The target is a thioredoxin family protein from an unclassified Acinetobacter. The site spans the Trp30-Cys31-Gln32-Pro33 segment, a helical patch of Pro66, Ile67 and Leu70, and the loop from Phe75 to Pro78, with Glu9 and residues 62 to 64 nearby.

Target sequence: MKNMIDYTEDNAHDFEWFDGFAIIRFYADWCQPCVQHTHTFTCFVTQMSQDYPELKFGQVNIDHSPIVTLRHKVFGLPAILVFYQGQIIHRIAGLKSAHELRVIVYKILTNYLSQ

Starting design, a 93-residue minibinder: GEEIEVEERFVRPEPESEDVEQVVVGRIVARRGEKEVVITARRILFKSGEVEFMLEVEVRGEDISEEELWELLMAALARVREVFERVEEEERQ

The binder initially engages the site through its fourth strand and its helix. All structures and binding outcomes here come from computational prediction, and none has been measured. Each variant is built on, and compared with, the baseline, meaning the best design up to that point.

## Variant 1: V51L

Binder Val51, on the fourth strand, rests against target Pro33. With V51L, the design is expected to be a stronger binder, and it becomes the baseline. Leu51 keeps the proline contact, and binder Glu88 gains a hydrogen bond to target Gln32. The longer side chain may fit the nonpolar ring better.

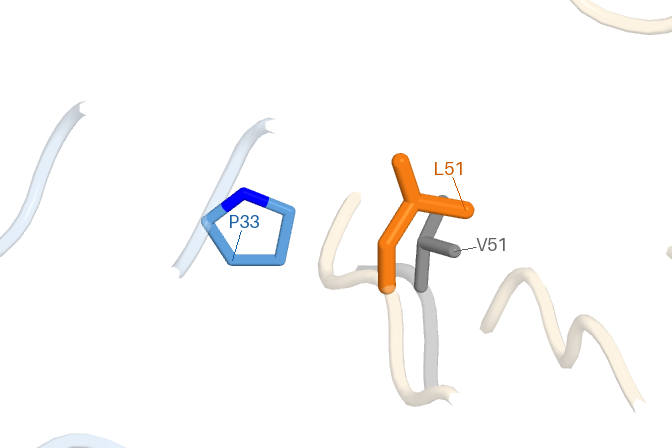
V51L beside target Pro33, with the old side chain gray, the new one orange and target residues blue. Dashes in these pictures mark polar contacts in a single prediction; the discussion ignores those that don't recur across predictions.

## Variant 2: L51I

L51I replaces the leucine on target Pro33 with its isomer. Predicted affinity is essentially unchanged, and the baseline keeps leucine. Ile51 still meets Pro33, although binder Leu77 loses contact with target Pro66. Either branching pattern appears to suit this position.

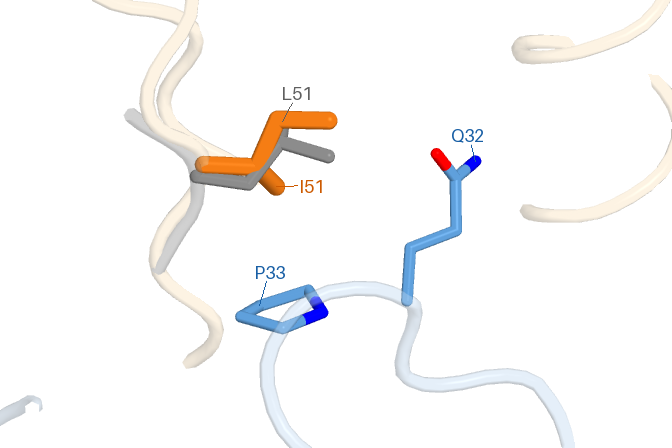
L51I with target Gln32 and Pro33.

## Variant 3: V59A + E66T + L69Y + L77A

In the binder helix, Glu66 and Leu69 touch target Ile67, and Leu77 touches target Pro66. Strand residue Val59 has no stable contact. The combination is computed to be strongly unfavorable.

The binder shifts, bringing Thr66 and Tyr69 onto target Leu70 and Ala77 onto target Trp30. Other contacts form, but binder Phe53 leaves Trp30, and the backbone hydrogen bonds to target Phe75 and Leu77 disappear. Losing this strand pairing probably outweighs the gains.

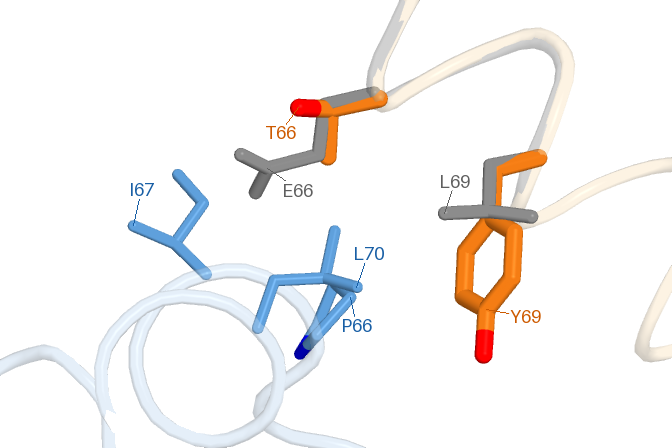
L69Y and E66T near target Pro66, Ile67 and Leu70, with the old binder laid onto the new pose.

## Variant 4: L51N + F53W + L73I + L77E

Binder Leu51 contacts target Pro33, Phe53 covers target Trp30, Cys31 and Pro33, and binder Leu73 and Leu77 flank target Pro66. These substitutions are expected to reduce affinity sharply. No reliable binding mode emerges. Polar groups facing the prolines and the bulk of tryptophan are both plausible causes.

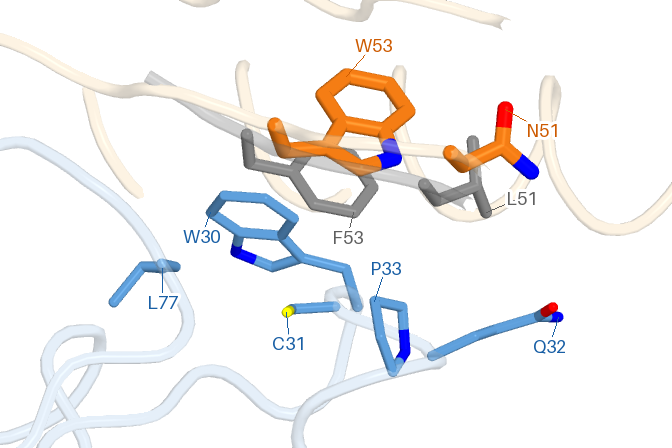
F53W and L51N laid onto the earlier pose, near target Trp30 to Pro33 and Leu77.

## Variant 5: L51V + F53Q + L73Q + E88P

This variant alters binder Leu51 and Phe53 at target Pro33, Leu73 at target Pro66, and Glu88, which hydrogen-bonds to target Gln32. It is expected to be a much weaker binder, and its placement is uncertain. Valine was accommodated in the starting design, so suspicion falls on the glutamines, which replace hydrophobic surface, and on proline, which can distort a helix.

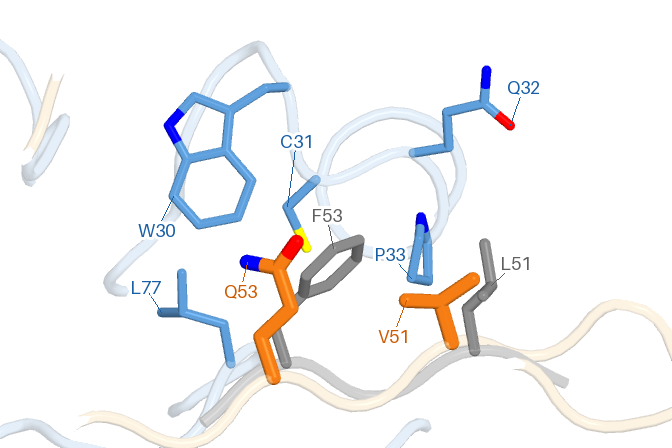
F53Q and L51V on the earlier pose, beside target Trp30 to Pro33 and Leu77.

## Variant 6: M54Q + L55R + L69M

On the binder strand, Met54 lies against target Phe75 and Gly76, while Leu55 touches target Trp30 and pairs its backbone with Phe75. Helix residue Leu69 meets target Ile67. The set is computed to be highly unfavorable, leaving no well-defined complex. Arg55 may bury a charge beside the paired backbones, though its effect is not isolated.

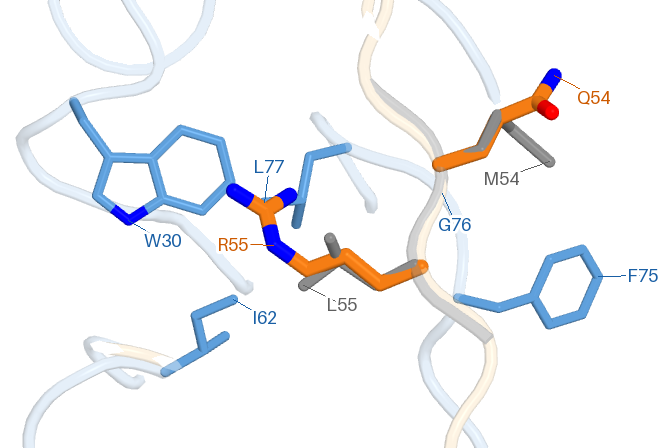
L55R and M54Q on the earlier pose, with target Trp30, Ile62 and Phe75 to Leu77.

## Variant 7: E66I + W70L + E88H

Binder Glu66 touches target Ile67, Trp70 spans target Glu9, Pro66 and Ile67, and Glu88 bonds to target Gln32. Replacing them is expected to reduce affinity greatly. The binder cannot be placed with confidence, perhaps because leucine covers less of the helical patch than an aromatic ring does.

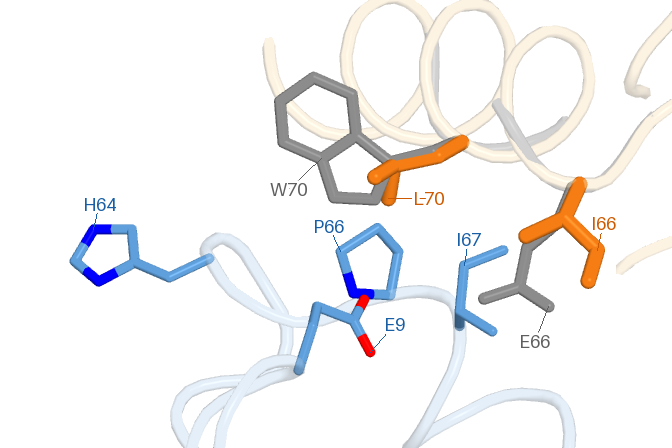
W70L and E66I on the earlier pose, near target Glu9, His64, Pro66 and Ile67.

## Variant 8: L69M + L73E + E88K + R92K

Along the binder helix, Leu69 meets target Ile67, Leu73 meets target Pro66, Glu88 bonds to target Gln32, and Arg92 grazes that glutamine. A far weaker binder is expected, with no dependable pose. The carboxylate of Glu73 is a likely liability, since the proline ring cannot compensate for its lost water.

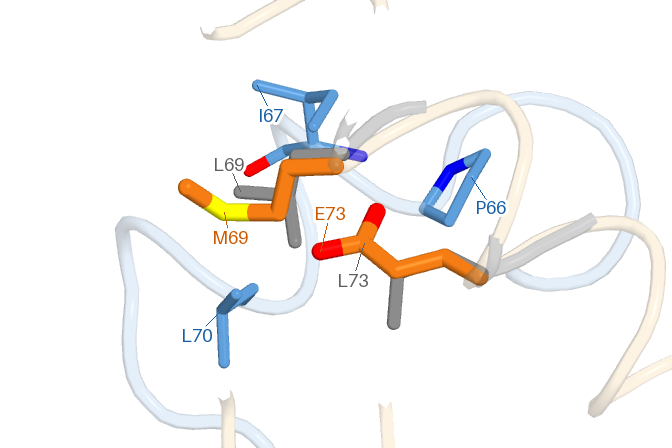
L73E and L69M on the earlier pose, facing target Pro66, Ile67 and Leu70.

## Variant 9: F84G

Binder Phe84 reaches from the helix to target Trp30. F84G alone is computed to be severely unfavorable, and the prediction no longer settles on a complex. Glycine removes the ring that lay against the tryptophan and also tends to destabilize helices, so both packing and fold may suffer.

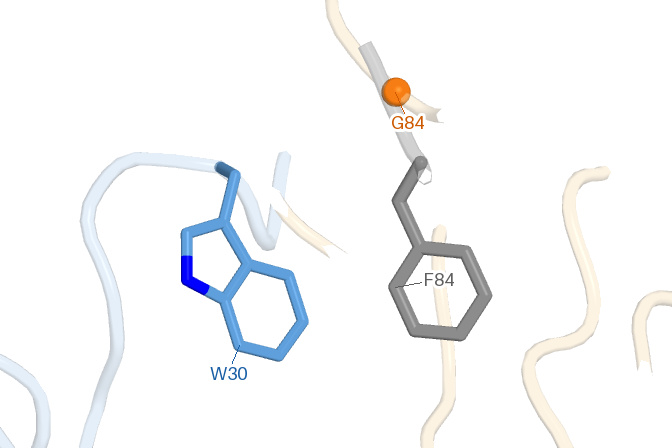
F84G beside target Trp30.

## Variant 10: L51F

L51F puts an aromatic ring where binder Leu51 meets target Pro33. The substitution is expected to reduce affinity drastically, and no credible pose remains. Because valine, leucine and isoleucine all fit here, the position probably has a limit on size or shape that hydrophobicity cannot overcome.

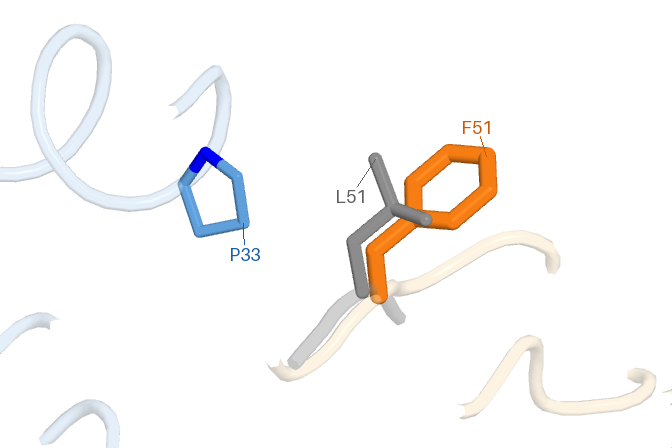
L51F beside target Pro33.

## Variant 11: F53Y + M54R + E88N

Binder Phe53 covers target Trp30, Cys31 and Pro33, Met54 contacts target Phe75 and Gly76, and Glu88 bonds to target Gln32. Together the substitutions are expected to enhance affinity, and all are carried forward.

Tyr53 preserves the ring contacts and the backbone bond to target Leu77, while Arg54 only brushes its neighbors. Asn88 stays against Gln32 but now hydrogen-bonds to the Trp30 backbone. That bond may anchor the helix better, although the gain cannot be assigned to one substitution.

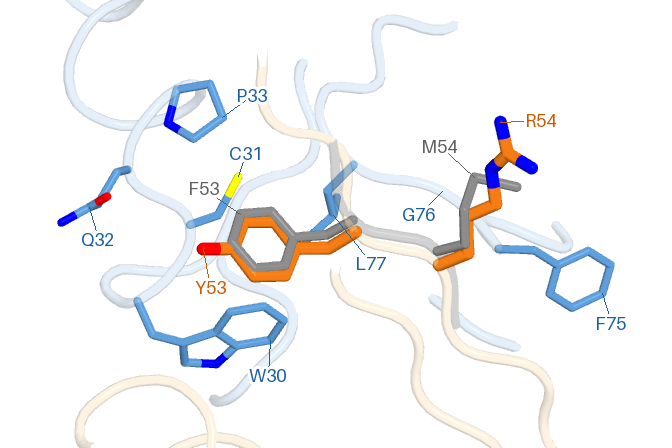
F53Y and M54R with target Trp30 to Pro33 and Phe75 to Leu77.

## Variant 12: V11E + W70Y + M74K + V80I

Binder Trp70 spans target Glu9, Pro66 and Ile67, Met74 touches target Pro66, and Val80 touches target Trp30. Val11, on the first strand, has no lasting contact. The variant is expected to be a stronger binder and becomes the baseline.

Each new residue keeps its predecessor's partners, and binder Leu55 loses contact with Trp30, so the contacts do not explain the gain. Isoleucine may fill the space beside Trp30 more fully, and lysine can lay its hydrocarbon stem on Pro66. In this baseline, binder Tyr53 also hydrogen-bonds to the Trp30 backbone.

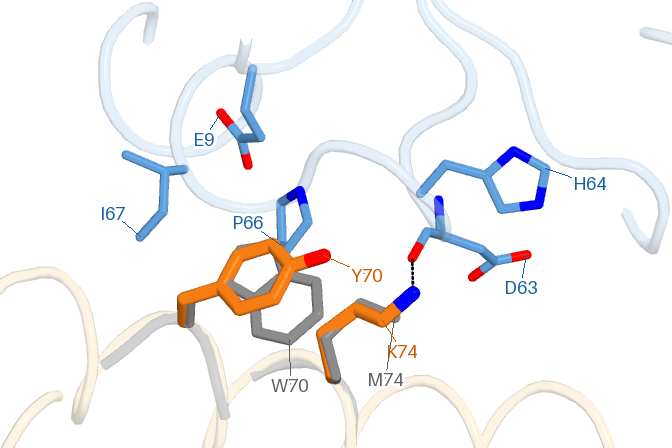
W70Y and M74K near target Glu9, Asp63, His64, Pro66 and Ile67.

## Variant 13: R43E + Y53N + I80L

Binder Arg43, on the third strand, skims target Gln32. Tyr53 covers target Trp30, Cys31 and Pro33, and Ile80 adjoins Trp30. The changes are computed to be very unfavorable and yield no trustworthy pose. Asparagine can form hydrogen bonds but lacks the broad face of tyrosine, which may be the main loss.

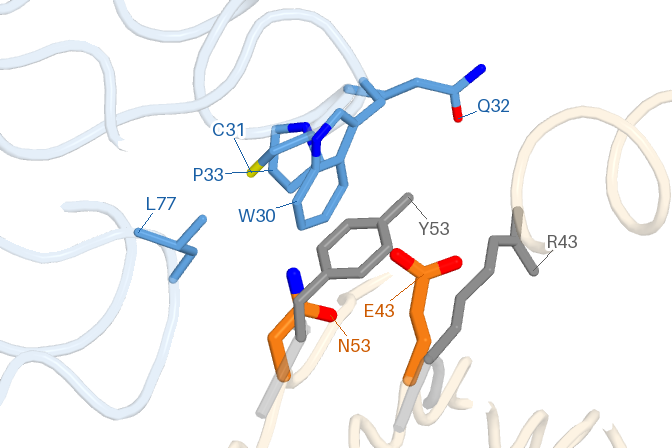
Y53N and R43E on the earlier pose, near target Trp30 to Pro33 and Leu77.

## Variant 14: E66A + L69R + Y70N + F84L

Binder Glu66, Leu69 and Tyr70 all touch target Ile67, with Tyr70 also reaching target Glu9 and Pro66. Binder Phe84 lies on target Trp30. This set is expected to reduce affinity substantially.

Ala66 makes no consistent contact, Arg69 moves to target Leu70, and Asn70 retains only Ile67. Leu84 still meets Trp30. Thinner coverage of the helical patch and the smaller side chain at 84 could both contribute.

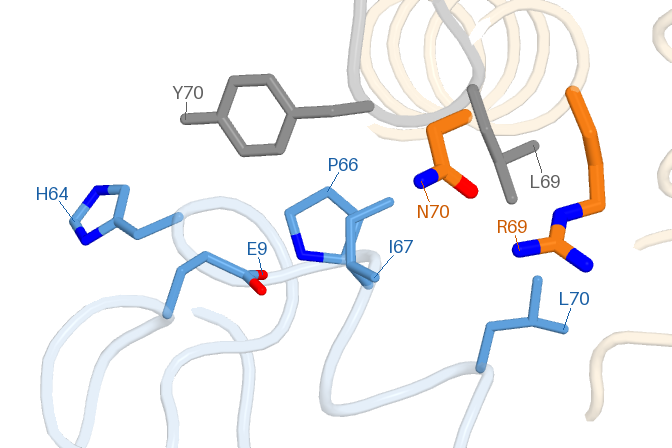
Y70N and L69R with target Glu9, His64, Pro66, Ile67 and Leu70.

## Variant 15: Y70Q + L77D + I80R

Binder Tyr70 and Leu77 contact target Pro66, the tyrosine also reaching Glu9 and Ile67, while Ile80 contacts target Trp30. The variant is expected to be a much weaker binder, with its position unresolved. Polar and charged groups probably disrupt the hydrophobic face that the helix presents to these residues.

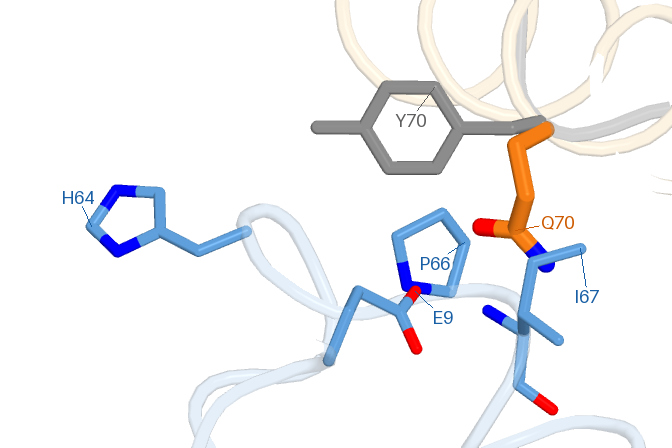
Y70Q on the earlier pose, near target Glu9, His64, Pro66 and Ile67.

## Variant 16: L73Q

Binder Leu73 sits against target Pro66. On its own, L73Q is computed to be strongly unfavorable. Gln73 nevertheless touches target Pro66 and Leu70 and adds a hydrogen bond to the Pro66 backbone, so lost contacts are not the explanation. The new bond probably fails to repay the cost of burying an amide in place of leucine.

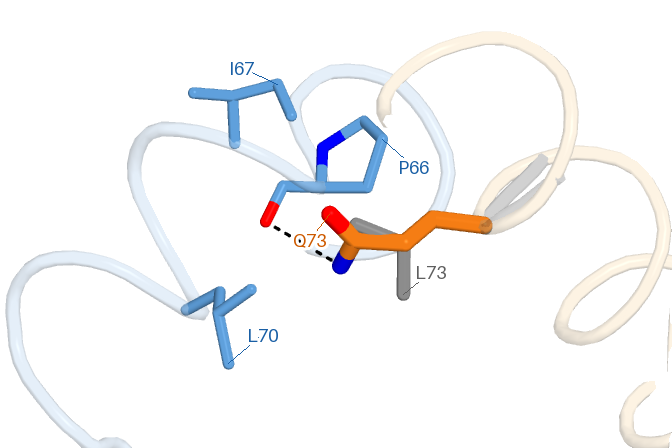
L73Q with target Pro66, Ile67 and Leu70.

## Variant 17: E66D + Y70Q + L77D + R92Y

Binder Glu66 touches target Ile67, Tyr70 spans target Glu9, Pro66 and Ile67, Leu77 meets Pro66, and Arg92 lightly contacts target Gln32. These substitutions are expected to reduce affinity steeply, and no convincing complex forms. Y70Q and L77D recur from variant 15, suggesting that this pair is poorly tolerated even with Ile80 intact.

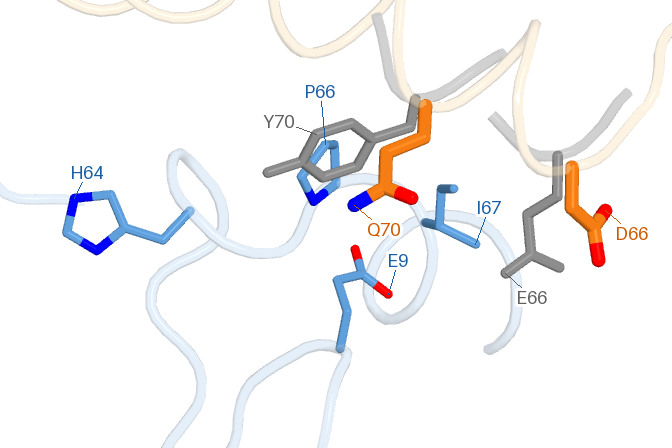
Y70Q and E66D near target Glu9, His64, Pro66 and Ile67.

## Variant 18: L51A + Y53E + E66K + F84E

Binder Leu51 now touches target Gln32 and Pro33, Tyr53 and Phe84 lie against target Trp30, and Glu66 meets target Ile67. The result is expected to be a far weaker binder, without a reliable orientation. Exchanging both rings for carboxylates and shortening Leu51 likely strips away the nonpolar cover around Trp30 and Pro33.

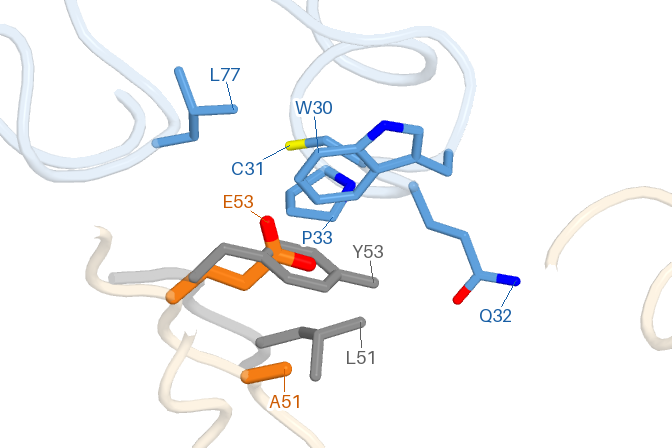
Y53E and L51A on the earlier pose, beside target Trp30 to Pro33 and Leu77.

## Final design and target preferences

The best design is variant 12, which carries V11E + V51L + F53Y + M54R + W70Y + M74K + V80I + E88N. Its interface is predicted with confidence, and it is expected to be a much stronger binder than the starting design.

Final sequence: GEEIEVEERFERPEPESEDVEQVVVGRIVARRGEKEVVITARRILFKSGELEYRLEVEVRGEDISEEELYELLKAALARIREVFERVNEEERQ

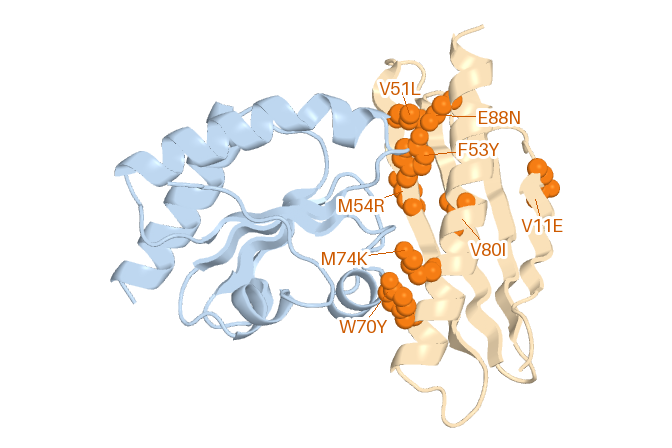
The final complex, with the target pale blue, the binder pale orange and side chains that differ from the start as orange spheres.

The predictions favor a binder strand whose backbone, at positions 53 and 55, pairs with target Leu77 and Phe75. Around target Trp30 and Pro33, they favor a medium aliphatic residue at binder position 51, tyrosine or phenylalanine at 53, a branched hydrophobic residue at 80 and phenylalanine at 84. Asparagine at 88 can add a bond to the Trp30 backbone.

Against target Pro66 and Ile67, the favored designs keep leucines at binder positions 69, 73 and 77 and an aromatic ring at 70. Long charged side chains are accommodated at 54, 66, 74 and 81. Most of these preferences come from combined substitutions, so individual contributions remain uncertain.

The clearest things to avoid, each tested alone, are phenylalanine at 51, glycine at 84 and glutamine at 73. More broadly, the predictions disfavor trading hydrophobic packing on target Trp30, Pro33 and Pro66 for polar side chains, even when the trade adds a hydrogen bond.